Interviewer: Which surface does this nanobody cover? Its target is a pentapeptide repeat-containing protein from Methylopila sp. Yamaguchi.

The target sequence: MLARYARGERSFQETDTEDPEVLGLDEAILAGADFSRSFLVGSFRRADLRGASFHKANVKTCDFSYADLSHADFRGAAIDATIFQGANLFGARFAGASSQGHEMADGEFPDQ

The starting nanobody: EVQLVESGGGLVQAGGSLRLSCVASGITVSKNMLAWYRQPPGNERDWVATIYKSYILYADSVKGRFTVSRDNAKNTLYLQMNSLEPEDTATYYCWDENNEIWGQGTLVTVSS

Backbone model:
Amino acid sequence: MLARYARGERSFQETDTEDPEVLGLDEAILAGADFSRSFLVGSFRRADLRGASFHKANVKTCDFSYADLSHADFRGAAIDATIFQGANLFGARFAGASSQGHEMADGEFPDQ
Amino acid sequence: EVQLVESGGGLVQAGGSLRLSCVASGITVSKNMLAWYRQPPGNERDWVATIYKSYILYADSVKGRFTVSRDNAKNTLYLQMNSLEPEDTATYYCWDENNEIWGQGTLVTVSS
């Protein structure tokens, strides 16, 4: 993943397997990466995810603590067990994301 | 048929310890994404912890006090709860993310 990103690849859509890998992406540089409709498991603590897309992604159990998620797209994502502690959510979008049966409204943000 | 059966709940004094078990059938605990949730009396279910392969994630409210583990030979998921507080009083549920199946729950009551 990181080597592909460093070579200029940005589309990681539908990174969805029956057996997803546990990601170790703390402090990773992934600004603008497109993870739409992916099933992601693991850690993104302090990662650079500015403008990244998680549109309709399953990010349950992802740890985004202290990540830069400014302008990130979480619309329609599953975020039930997702940690956003200390993350920068400025301009991030969560409309239609689901948390414990609650569908998020436009302009609504998850607990930090 | 997938089935999850929790046990080990009961009455415990504040500061005490308790270990919950979740015996699974129809799945392999080492392969599935499994979680513990809890429902305090009169409240919604709250996420407690998730385990997937070697990856374990805890809610902030239980970090350092609760430990998730597995016994693959017994196909059993455990929740070790230490330094229990009255706020930990809840029905504890095992959850299988892959099949979207709940166990029946086991009641933990923490008294002062």

Designer: It covers neighbouring target loops, where hydrophobic Val22, Phe39, Val41 and Ile83 mix with polar Thr61 and charged Asp19, Lys60 and Asp63. Numbering runs sequentially along each chain, without an antibody scheme. All structures and binding effects here are computed, and none has been tested experimentally.

Interviewer: Each trial mutates the incumbent, the best design so far. Might Y52W, in CDR2, be expected to bind more poorly?

Designer: Yes, far poorer binding is expected. The binder's Tyr52 hydrogen-bonds to the target's Asp19 and Pro20 backbone while resting against Pro20 and Val22. With tryptophan, no reliable complex emerges, perhaps because it is bulkier and lacks the hydroxyl.

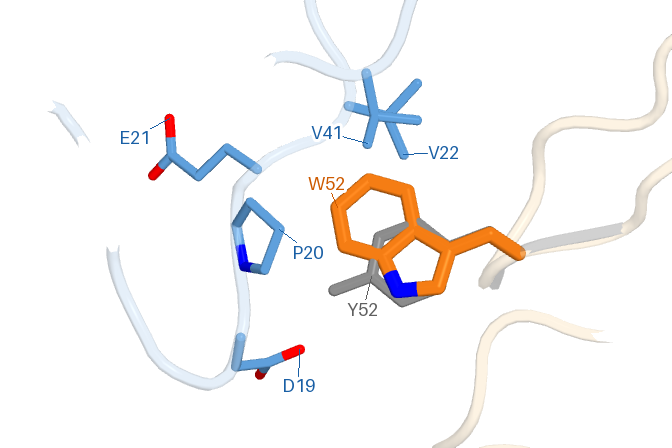
Y52W overlaid on the earlier pose, with the old side chain gray, the new one orange, and target residues including Asp19, Pro20 and Val22 blue. Dashes in these pictures mark polar contacts in a single prediction; the text goes by what most predictions agree on, which may be fewer bonds.

Interviewer: Estimate whether K53H, next door, improves, impairs or maintains binding.

Designer: It likely impairs it severely. The binder's Lys53 forms a salt bridge with target Asp19 and a hydrogen bond to the Pro20 backbone. The variant cannot be placed with confidence. Histidine, shorter and mostly neutral, probably makes a poor partner for that aspartate.

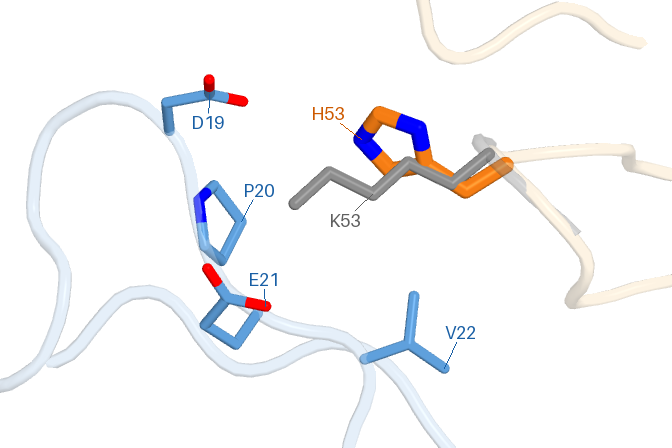
K53H beside target Asp19, Pro20 and Glu21.

Interviewer: What would you expect L57N, also in CDR2, to do to binding strength?

Designer: Probably weaken it greatly. The binder's Leu57 lies against target Thr61, Asp63 and Ile83, and asparagine leaves the binding geometry uncertain. Its amide may be costly to bury without suitable hydrogen-bond partners.

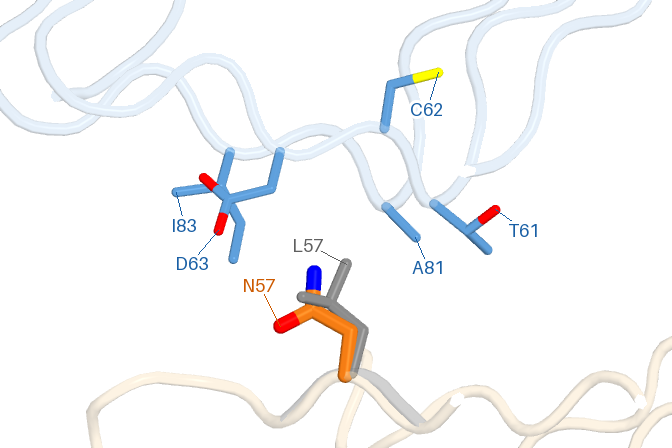
L57N overlaid on the earlier pose, near target Thr61, Asp63 and Ile83.

Interviewer: Predict the effect of Y52L on complex formation.

Designer: It is predicted to be strongly disfavoured, with no dependable pose. Leucine is hydrophobic but cannot reproduce tyrosine's hydrogen bonds to target Asp19 and Pro20, suggesting that a greasy side chain alone is insufficient here.

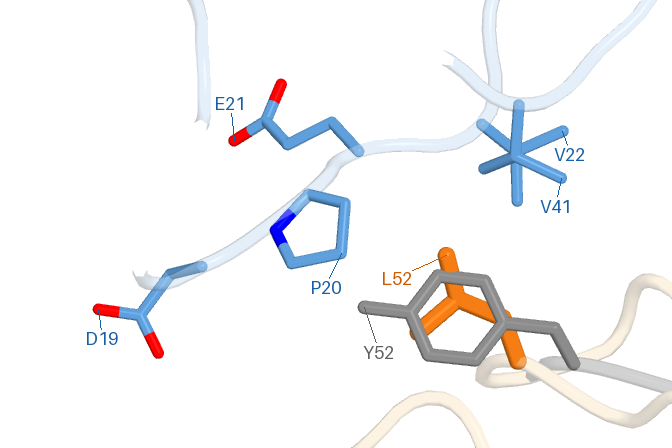
Y52L with target Asp19, Pro20 and Val22.

Interviewer: Would you keep or drop N98R, in CDR3?

Designer: Keep it; predicted binding improves, making this the incumbent. Neither asparagine nor arginine holds a steady contact with the target. Elsewhere, binder Met33 gains packing against target Thr61, binder Tyr37 against target Gln100, and binder Trp95 against target Lys60. The benefit may be indirect, though the contacts don't reveal how it arises.

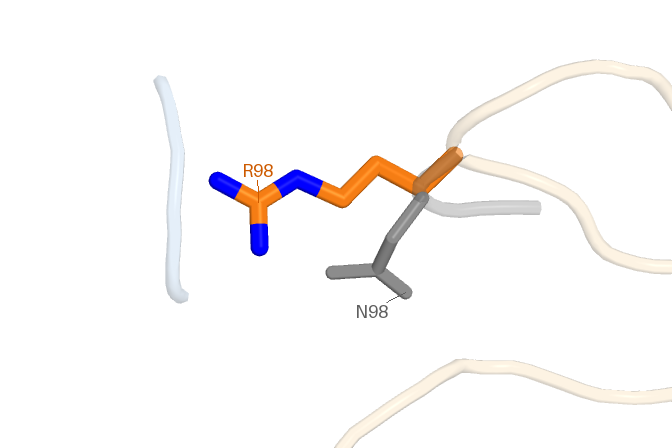
N98R, with no target residue close enough to be drawn.

Interviewer: With Arg98 carried forward, might Y55Q in CDR2 bind more poorly?

Designer: Yes, much poorer binding is expected. The binder's Tyr55 nestles against target Val22, Val41, Gly42 and Thr61, and hydrogen-bonds to the Gly42 backbone. Glutamine yields no convincing complex. It can form hydrogen bonds, but presumably cannot replace the ring's broad packing surface.

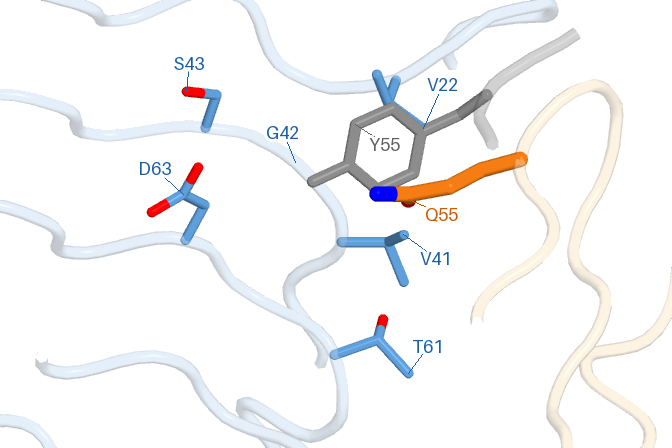
Y55Q among target Val22, Val41, Gly42 and Thr61.

Interviewer: Does L57S improve, impair or maintain binding, in your estimate?

Designer: It likely maintains it, and the incumbent stays. Serine gives up leucine's packing and only grazes target Ile83, while binder Trp95 gains contact with target Asp80. So leucine seems dispensable, and polarity alone cannot explain the asparagine result. Serine may be small enough to avoid an awkward burial, although this trial also has Arg98 present.

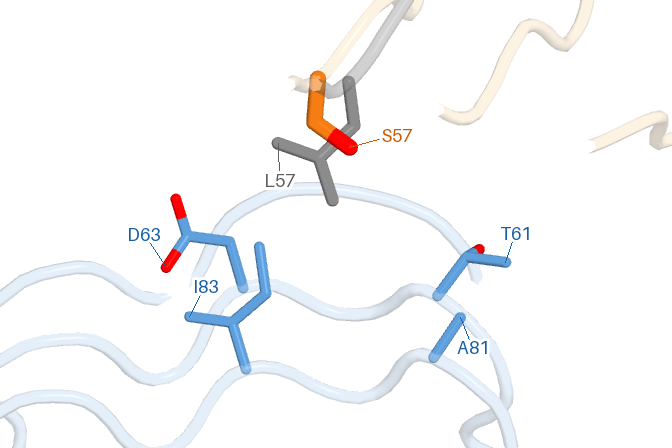
L57S near target Thr61, Asp63 and Ile83.

Interviewer: What, if anything, should Y55R do to binding strength?

Designer: Probably weaken it. Arginine retains packing with target Val22 and Gly42 and hydrogen-bonds to the Gly42 and Thr61 backbones, but no longer packs against Val41 or Thr61. Binder Lys53 gains a salt bridge to target Glu21, while binder Leu57 loses contact with target Asp63. The added polar interactions apparently don't repay the lost packing.

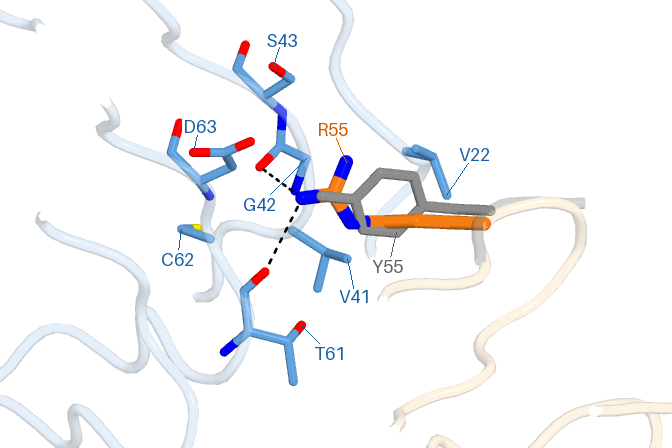
Y55R with target Val22, Val41, Gly42 and Thr61.

Interviewer: Predict how L57Y affects complex formation.

Designer: It is predicted to be heavily disfavoured. No trustworthy arrangement is found for the variant. The space leucine occupies beside target Thr61, Asp63 and Ile83 may be too tight for a rigid aromatic ring.

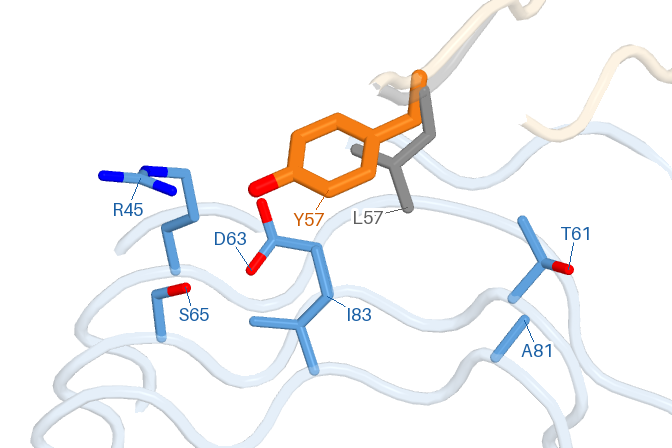
L57Y overlaid on the earlier pose, beside target Thr61, Asp63 and Ile83.

Interviewer: Would you keep E97H, in CDR3, or drop it?

Designer: Drop it; modelled binding suffers. The binder's Glu97 hydrogen-bonds to target Asn58 and forms a salt bridge with Lys60. Histidine hydrogen-bonds to both and leans on target Phe39 and Lys60, but the salt bridge goes, as does binder Trp95's packing against that lysine. Charge pairing seems worth more here than the new contacts.

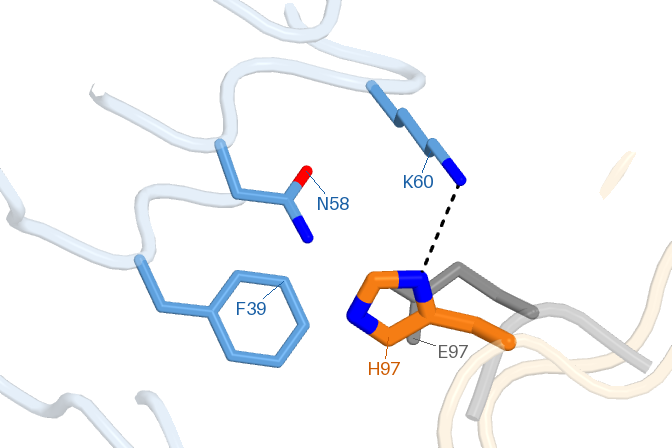
E97H beside target Phe39, Asn58 and Lys60.

Interviewer: Might the Y52H variant bind more poorly?

Designer: Yes, it should bind far more poorly. In the incumbent, Tyr52 touches target Val41 as well as Pro20 and Val22, and histidine gives no settled pose. Although aromatic and polar, it may be too short to make tyrosine's hydrogen bonds to target Asp19 and Pro20.

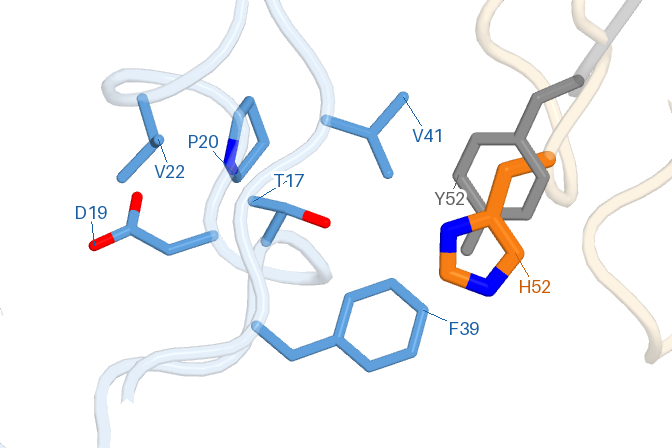
Y52H among target Asp19, Pro20, Val22 and Val41.

Interviewer: Estimate whether L57F improves, impairs or maintains binding.

Designer: It likely impairs it sharply. Leucine's fit against target Thr61, Asp63 and Ile83 gives way to an unresolved interface. Phenylalanine fares like tyrosine, which points to the ring's bulk or shape rather than the hydroxyl.

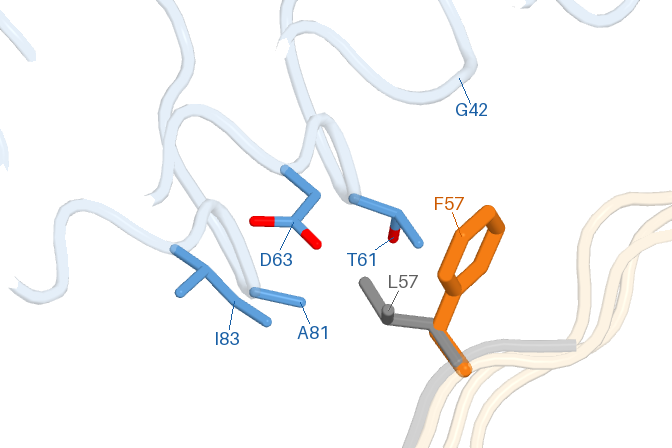
L57F overlaid on the earlier pose, with target Thr61, Asp63 and Ile83.

Interviewer: What do you expect Y55I to do to binding strength?

Designer: Probably weaken it a great deal, with no reliable placement on the target. Isoleucine is hydrophobic, but short and branched, so it is unlikely to span target Val22 to Thr61 as tyrosine does. Its side chain also cannot hydrogen-bond to the Gly42 backbone.

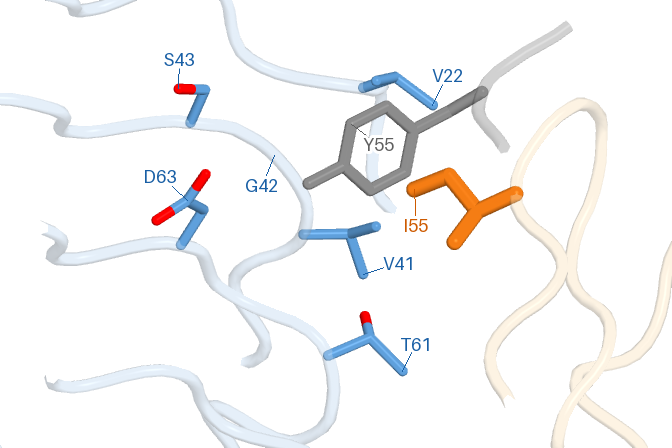
Y55I near target Val22, Gly42 and Thr61.

Interviewer: Predict the outcome of E100S, in CDR3, for complex formation.

Designer: It is predicted to leave it about the same, so the incumbent stands. The binder's Glu100 has a salt bridge to target Lys60, whereas serine makes no lasting contact. That bridge may be expendable because binder Glu97 pairs with the same lysine.

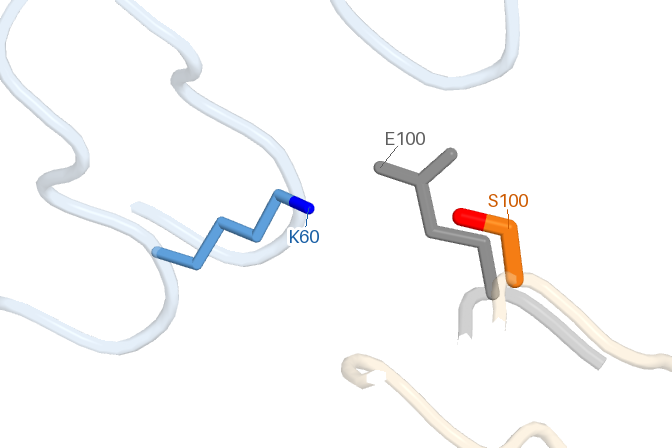
E100S with target Lys60.

Interviewer: Would you keep or drop the Y55L mutation?

Designer: Drop it; predicted binding falls steeply, and no clear binding mode remains. Like isoleucine, leucine offers neither a flat ring for target Val22 and Val41 nor a polar tip for the Gly42 backbone. Arginine may have lost less because it still reaches that backbone.

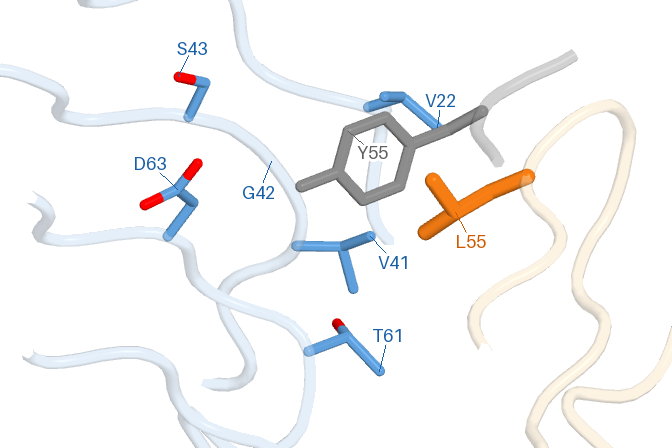
Y55L beside target Val22, Val41 and Gly42.

Interviewer: Might T50S, in CDR2, be expected to bind more poorly?

Designer: No; it is predicted to bind far better and becomes the incumbent. Serine preserves threonine's hydrogen bond and packing with target Thr61. Meanwhile binder Met33 gains contact with target Lys60, and binder Trp95 with target Asp80. Removing a methyl group may let the surfaces settle closer, though the Asp80 contact also appears with L57S and is unlikely to explain the gain alone.

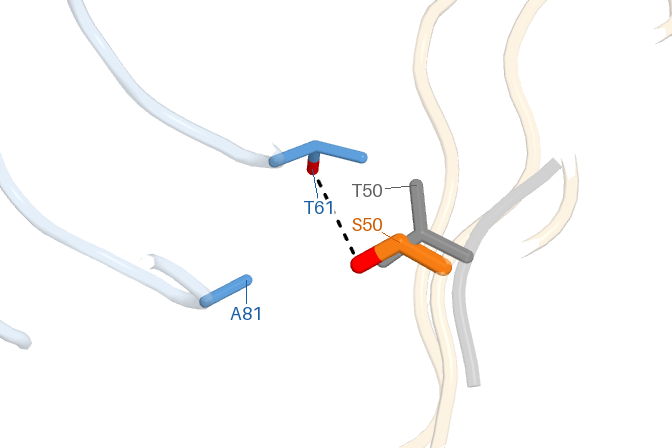
T50S near target Thr61 and Ala81.

Interviewer: Which design is best overall?

Designer: The one carrying N98R and T50S, which has a confidently modelled interface and is predicted to bind far better than the start.

Its sequence: EVQLVESGGGLVQAGGSLRLSCVASGITVSKNMLAWYRQPPGNERDWVASIYKSYILYADSVKGRFTVSRDNAKNTLYLQMNSLEPEDTATYYCWDERNEIWGQGTLVTVSS

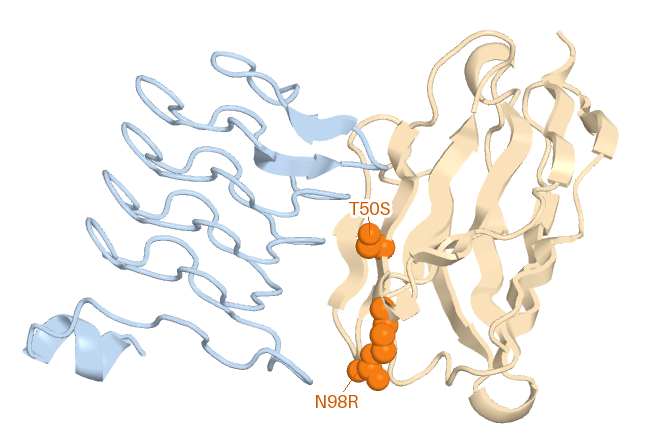
The whole final complex, with the target pale blue, the binder pale orange, and the N98R and T50S side chains as orange spheres.

Interviewer: What does this target want from a binder?

Designer: The predictions favour a CDR2 with tyrosines at 52 and 55, combining ring packing around target Val22 and Val41 with hydrogen bonds to the target's backbone, and a lysine at 53 facing target Asp19. Beside target Thr61, they prefer a small hydroxyl side chain, serine, at binder position 50. In CDR3 they favour an acidic residue at 97 for target Lys60 and arginine at 98 despite its lack of steady contact, while the charge at 100 looks optional.

Binder Met33, Tyr37, Trp47 and Trp95 add packing, though no trial varies them. Binder position 57 accepts leucine or serine. The predictions argue against asparagine or aromatic rings there, against histidine in place of Lys53 or Glu97, and against trading either CDR2 tyrosine for a side chain that supplies only part of its shape and chemistry.